A tryptophan set in a helix is the most distinctive residue of this site on a SLAP domain-containing protein from Bacillaceae. The binder is a nanobody, and numbering runs sequentially along each chain. All structures and binding effects here are computed estimates that experiments would have to confirm.

Target: MTLLFEEKWDRTIAPRDRQMFQTIYEQNPIEKGRLKFVPVRAAFNHQGCVLASVCILNGTEDWLLQDRLLYYKEKDDVVAKERFTHDLIIPSMTAVPWTFIYHPNSFIQPPSLHNWDISL

Starting nanobody: EVQLVESGGGLVQPGGSLRLSCAASGRTSSIYTMAWFRQAPGQEREFVAGISRSGDSTLYADSVRGRFTNSRDNSKNTLYLQMNSLRAEDTAVYYCAATEQNFFSWEQLYLALIYWGQGTLVTVSS

Each candidate alters the incumbent, the best design so far.

## Candidate 1

Q: How does L to T at position 111, in CDR3, stack up against the incumbent?

A: Behind it in predicted binding. Both residues lie against target I101 and make a backbone hydrogen bond to target N45, so the contacts do not explain the drop.

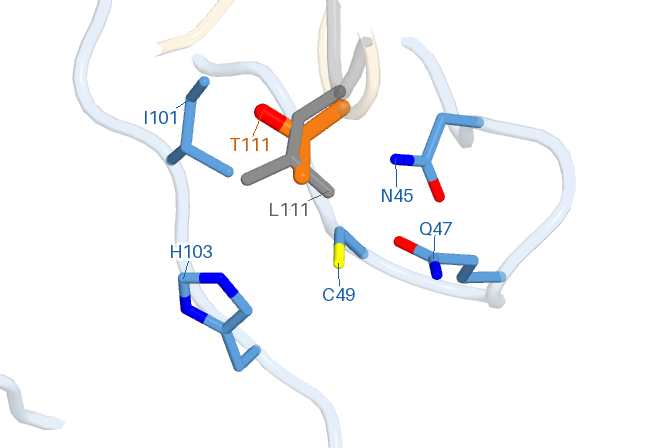
L to T at position 111 near target N45, I101 and H103, with the old side chain gray, the new one orange and target residues blue. The close-ups each come from a single predicted structure, whose polar contacts are dashed; the text goes by what most predictions agree on, which may be fewer bonds.

## Candidate 2

Q: Following R to Y at position 53, in CDR2, how does the binder compare?

A: It is predicted to bind comparably. Arginine rests against target A14, whereas tyrosine finds no lasting partner. New contacts between CDR3 and the target's helical tryptophan, W9, may offset the loss. The incumbent stays.

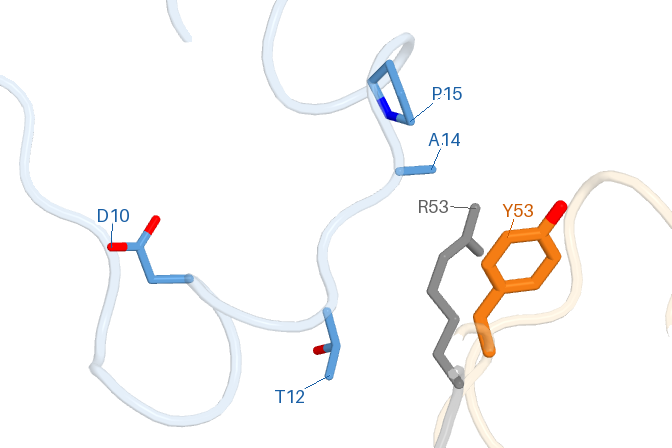
R to Y at position 53 near target T12 and A14.

## Candidate 3

Q: With Y to I at position 32, G to D at position 50 and L to P at position 111, would binding get stronger?

A: No, it is predicted to weaken. In CDR1, isoleucine gives up tyrosine's packing with target I13 and A14 and its hydrogen bonds to A14 and D17. Binder D50 finds no stable partner, while P111 keeps leucine's contacts. Losing the tyrosine is a plausible cause, but it is not tested alone.

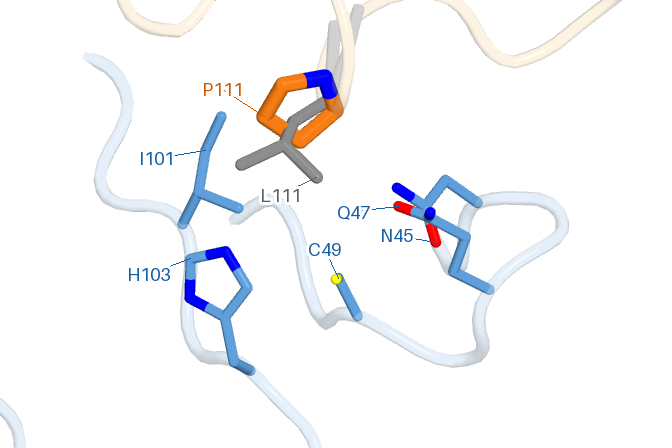
L to P at position 111 near target N45 and I101.

## Candidate 4

Q: What is the expected outcome of R to Y at position 27, S to D at position 30 and N to S at position 102?

A: Binding is likely impaired. In the incumbent, R27 and S30 sit near target R16, and N102 hydrogen-bonds to the backbone of target D10. The candidate removes a pairing of like charges but cannot be placed reliably on the target, leaving the cause unresolved.

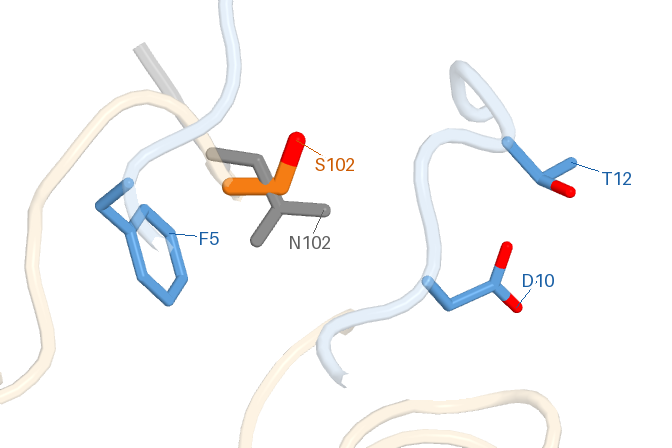
N to S at position 102, overlaid on the incumbent's pose, near target F5, D10 and T12.

## Candidate 5

Q: Is N to F at position 102, in CDR3, expected to enhance or reduce affinity?

A: It is expected to enhance it. Asparagine's hydrogen bond to target D10 gives way to a ring nestled among target F21, V40, S53, P97 and W98, plus a backbone hydrogen bond to T99. Covering this largely nonpolar patch probably accounts for the gain. F102 is carried forward.

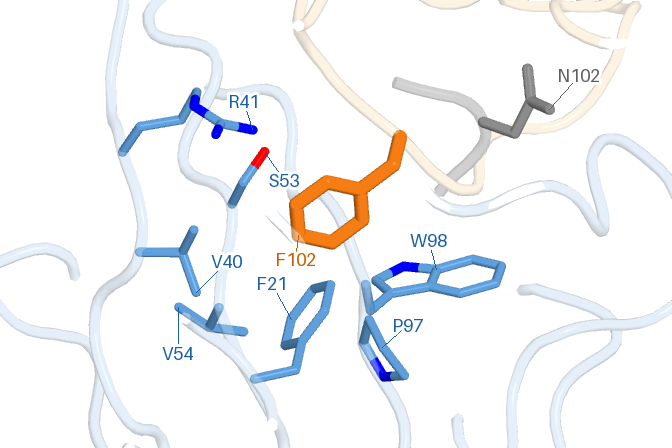
N to F at position 102 near target F21, V40, P97 and W98.

## Candidate 6

Q: Is a candidate with T to A at position 33, F to D at position 102 and L to G at position 111 worse at binding?

A: Yes, far worse by prediction, and no trustworthy pose emerges. The replaced side chains meet target W9, the patch around F21, and I101 and H103, respectively. Stripping that much packing could well be costly, though the blame cannot be divided.

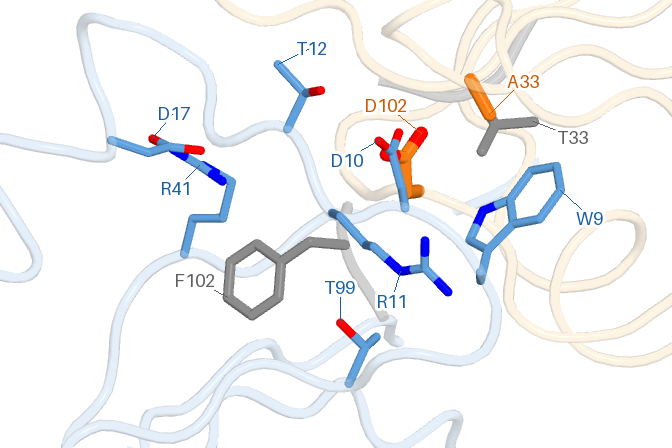
F to D at position 102 and T to A at position 33, overlaid on the incumbent's pose, near target W9, D17 and T99.

## Candidate 7

Q: How does Q to F at position 101, in CDR3, stack up?

A: Ahead in predicted binding. Glutamine hydrogen-bonds to target S53 and the L51 backbone. Phenylalanine forgoes those bonds and lies across target R41, A42, A43, L51 and S53, suggesting that this strand surface favors a flat nonpolar partner. F101 joins the incumbent.

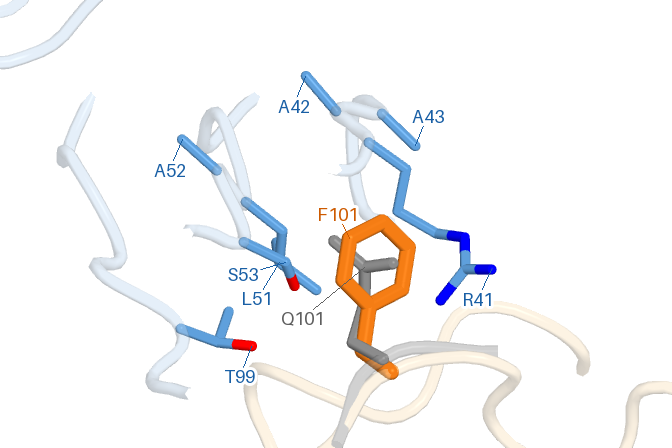
Q to F at position 101 near target R41, A43, L51 and S53.

## Candidate 8

Q: Following F to E at position 104, in CDR3, how does the binder compare?

A: It is predicted to bind far worse. Phenylalanine only grazes target E6 and W98. Glutamate presses against W98, and binder T33 loses its hydrogen bond to target D10. A negative charge beside an aromatic ring and near target E6 may be the problem.

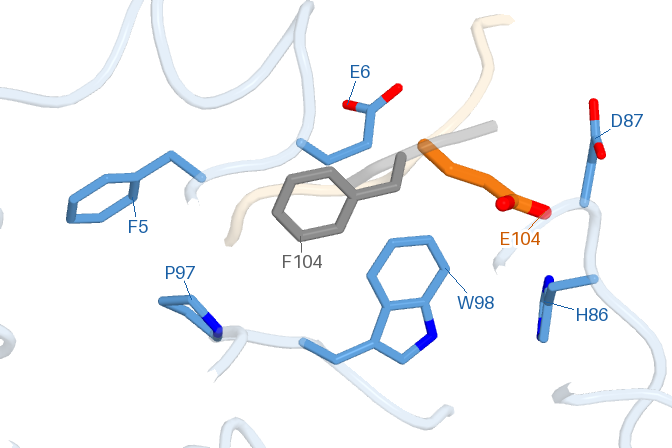
F to E at position 104 near target E6, D87 and W98.

## Candidate 9

Q: If the binder carried F to Y at position 104, would binding get stronger?

A: No, it is predicted to stay about the same. Tyrosine also makes only light contact, brushing target W9, W98 and T99. The bond from binder T33 disappears here too, so glutamate's penalty more likely reflects its charge or missing ring. F104 stays.

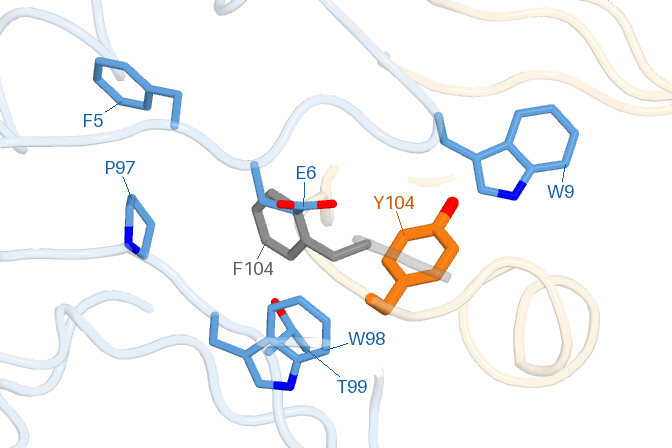
F to Y at position 104 near target W9, W98 and T99.

## Candidate 10

Q: What is the expected outcome of F to Y at position 102?

A: Binding is likely comparable. The ring trades target F21 and P97 for W9 and I13, adds a hydrogen bond to the A14 backbone and keeps the backbone bond to T99. Either aromatic residue seems able to find partners here. F102 stays.

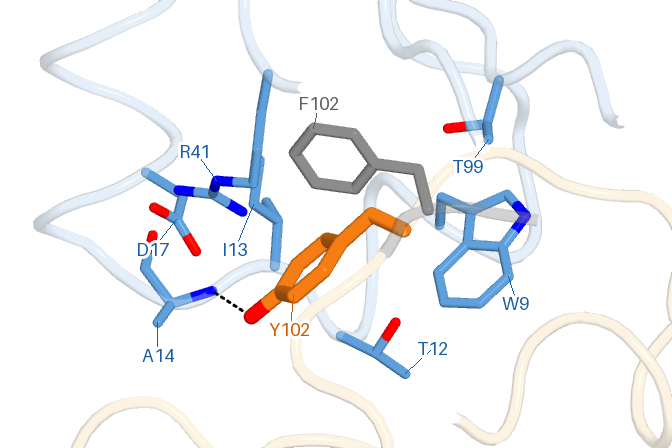
F to Y at position 102 near target W9, I13 and A14.

## Candidate 11

Q: Is L to D at position 111 expected to enhance or reduce affinity?

A: It is expected to enhance it. Aspartate preserves the backbone bond to target N45 and the packing with I101 and H103, and adds a hydrogen bond to H103. That bond, which threonine does not make, may help, as may new contacts of binder F102 and F104 with target W9 and K8. D111 is carried forward.

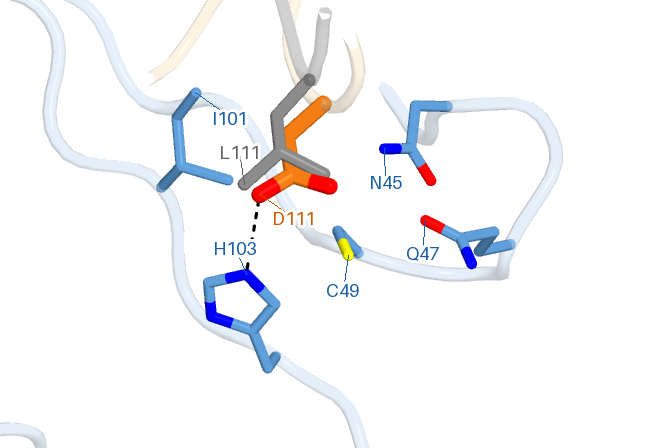
L to D at position 111 near target N45, I101 and H103.

## Candidate 12

Q: Is the candidate with F to E at position 103, in CDR3, worse at binding?

A: No, the two are predicted to be comparable. Phenylalanine sits among target F5, W9, I13, F21, P97 and W98. Glutamate retains P97, W98 and the backbone-to-backbone hydrogen bond with T99, while binder T33 and L59 pick up W9. The backbone pairing may matter more than the ring. F103 stays.

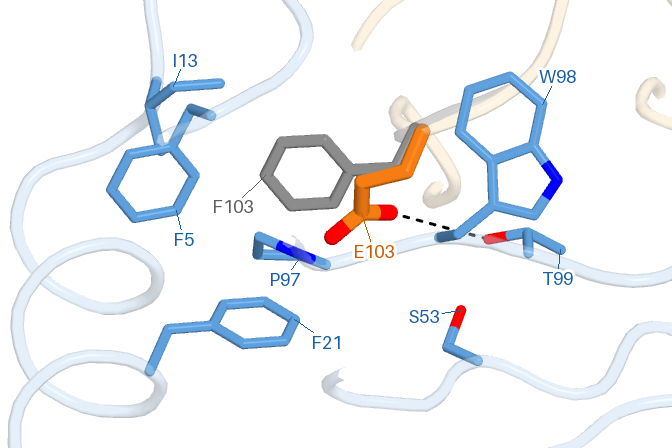
F to E at position 103 near target F21, P97, W98 and T99.

## Candidate 13

Q: How does F to L at position 103 stack up?

A: Far behind in predicted binding. Leucine merely skims target W9, losing both the nonpolar cluster and the backbone pairing with T99. Since glutamate keeps that pairing and is tolerated, the loop's placement appears to count for more than hydrophobicity alone.

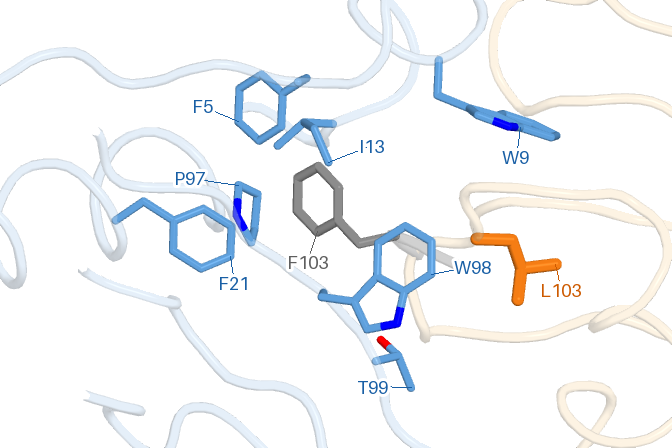
F to L at position 103 near target W9, W98 and T99.

## Candidate 14

Q: Following S to N at position 52, E to D at position 100 and L to S at position 113, how does the binder compare?

A: It is predicted to bind better. In CDR2, N52 settles against target T12, which serine hardly reaches. In CDR3, D100 turns a glancing contact with target R41 into a salt bridge and a backbone hydrogen bond, while S113 keeps the backbone bond to target H46. The charge pairing is an appealing explanation, but no substitution is isolated. All three are carried forward.

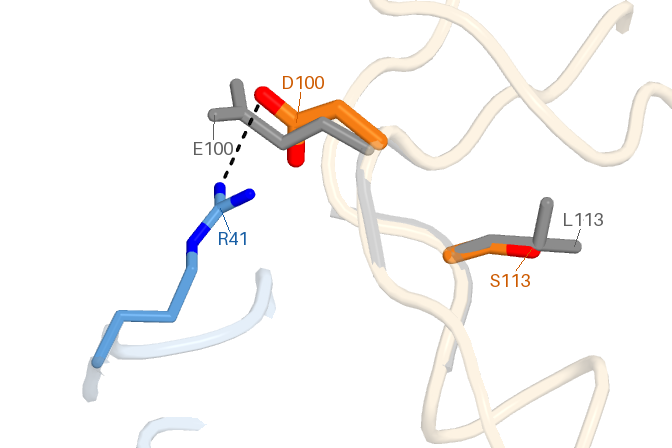
L to S at position 113 and E to D at position 100, with target R41.

## Candidate 15

Q: If the binder carried D to L at position 111, would binding get stronger?

A: No, it is predicted to stay about the same. Leucine loses the hydrogen bond to target H103 but keeps the other contacts. Aspartate's earlier advantage therefore seems to depend on the surrounding sequence. D111 stays.

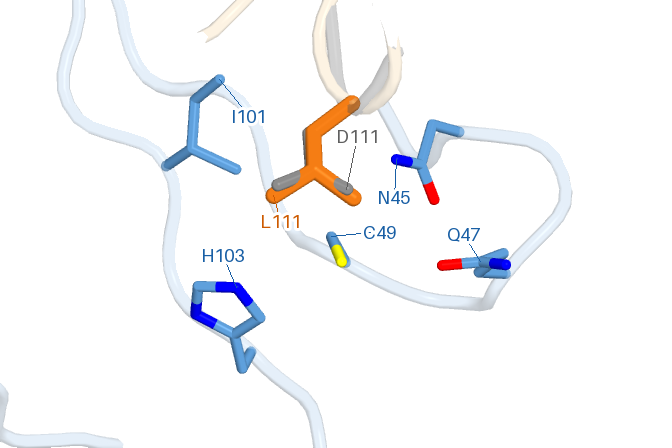
D to L at position 111 near target N45, I101 and H103.

## Candidate 16

Q: What is the expected outcome of S to R at position 57, in CDR2?

A: Binding is likely impaired. Serine lightly touches target R11, and arginine brushes target K8 instead. Binder F104 loses its backbone bond to K8, and F102 leaves target M20. A positive charge beside these basic residues may unsettle the interface.

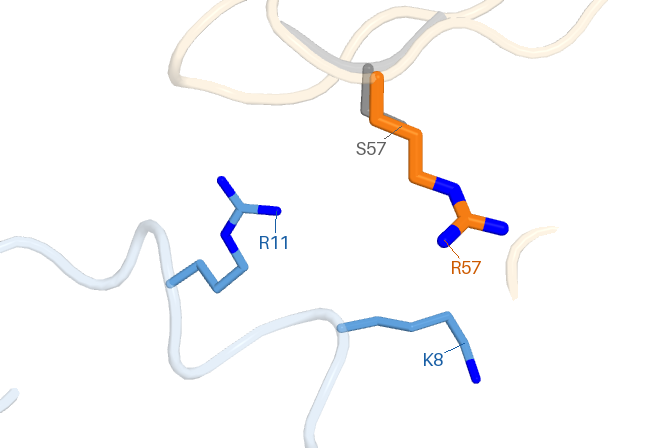
S to R at position 57 near target K8 and R11.

## Candidate 17

Q: Are S to A at position 57, F to W at position 101 and A to S at position 112 together expected to enhance or reduce affinity?

A: They are expected to reduce it greatly. Positions 57 and 112 remain marginal contacts. Tryptophan keeps target R41, reaches M20 and hydrogen-bonds to S53, but leaves A42, A43 and L51. The larger ring may fit poorly, though the other substitutions could contribute.

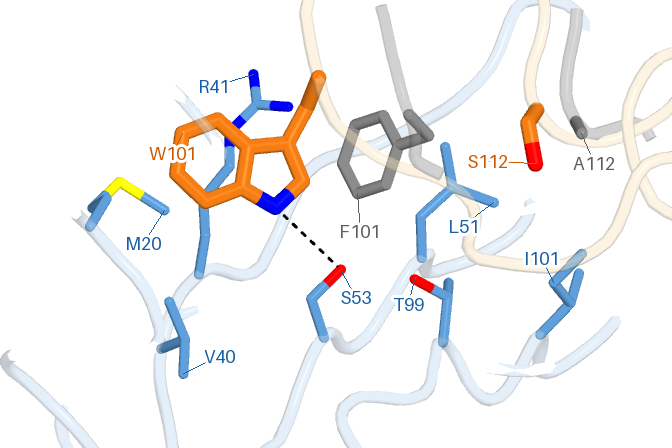
F to W at position 101 and A to S at position 112 near target M20, R41, L51 and S53.

## The resulting design

Candidate 14 is the overall best, with a confidently modelled interface and far better predicted binding than the start. It carries N52, D100, F101, F102, D111 and S113.

Final nanobody: EVQLVESGGGLVQPGGSLRLSCAASGRTSSIYTMAWFRQAPGQEREFVAGINRSGDSTLYADSVRGRFTNSRDNSKNTLYLQMNSLRAEDTAVYYCAATDFFFFSWEQLYDASIYWGQGTLVTVSS

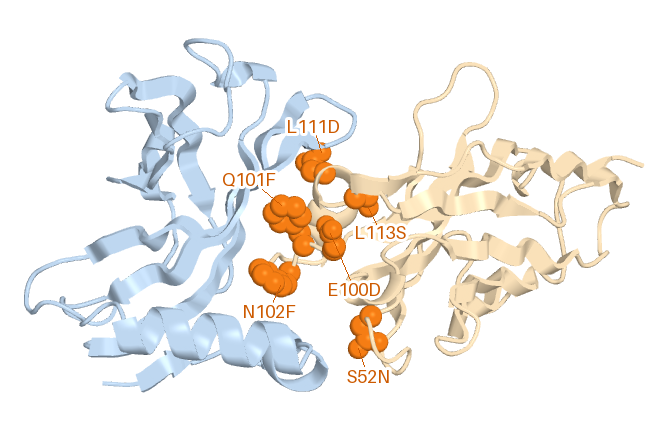
The whole final complex, with the target pale blue, the binder pale orange and side chains that differ from the start as orange spheres.

## What this target wants

The predictions favor an interface carried by CDR3 with an aromatic core: phenylalanine at position 101 across target R41, A43 and L51, and phenylalanine or tyrosine at position 102 near target W9. Position 103 appears to need backbone pairing with target T99, which phenylalanine and glutamate both keep. Position 104 suits phenylalanine or tyrosine.

Around that core, the favored design sets D100 against target R41, Y32 against target A14 and D17, and Y110 and W116 against target H46, although none of these is tested alone. Position 111 takes aspartate or, in the final setting, leucine.

The predictions disfavor leucine at position 103, glutamate at 104, threonine at 111 and arginine at 57. Isoleucine at 32, tryptophan at 101 and aspartate or serine at 102 also call for caution, though they appear only alongside other substitutions.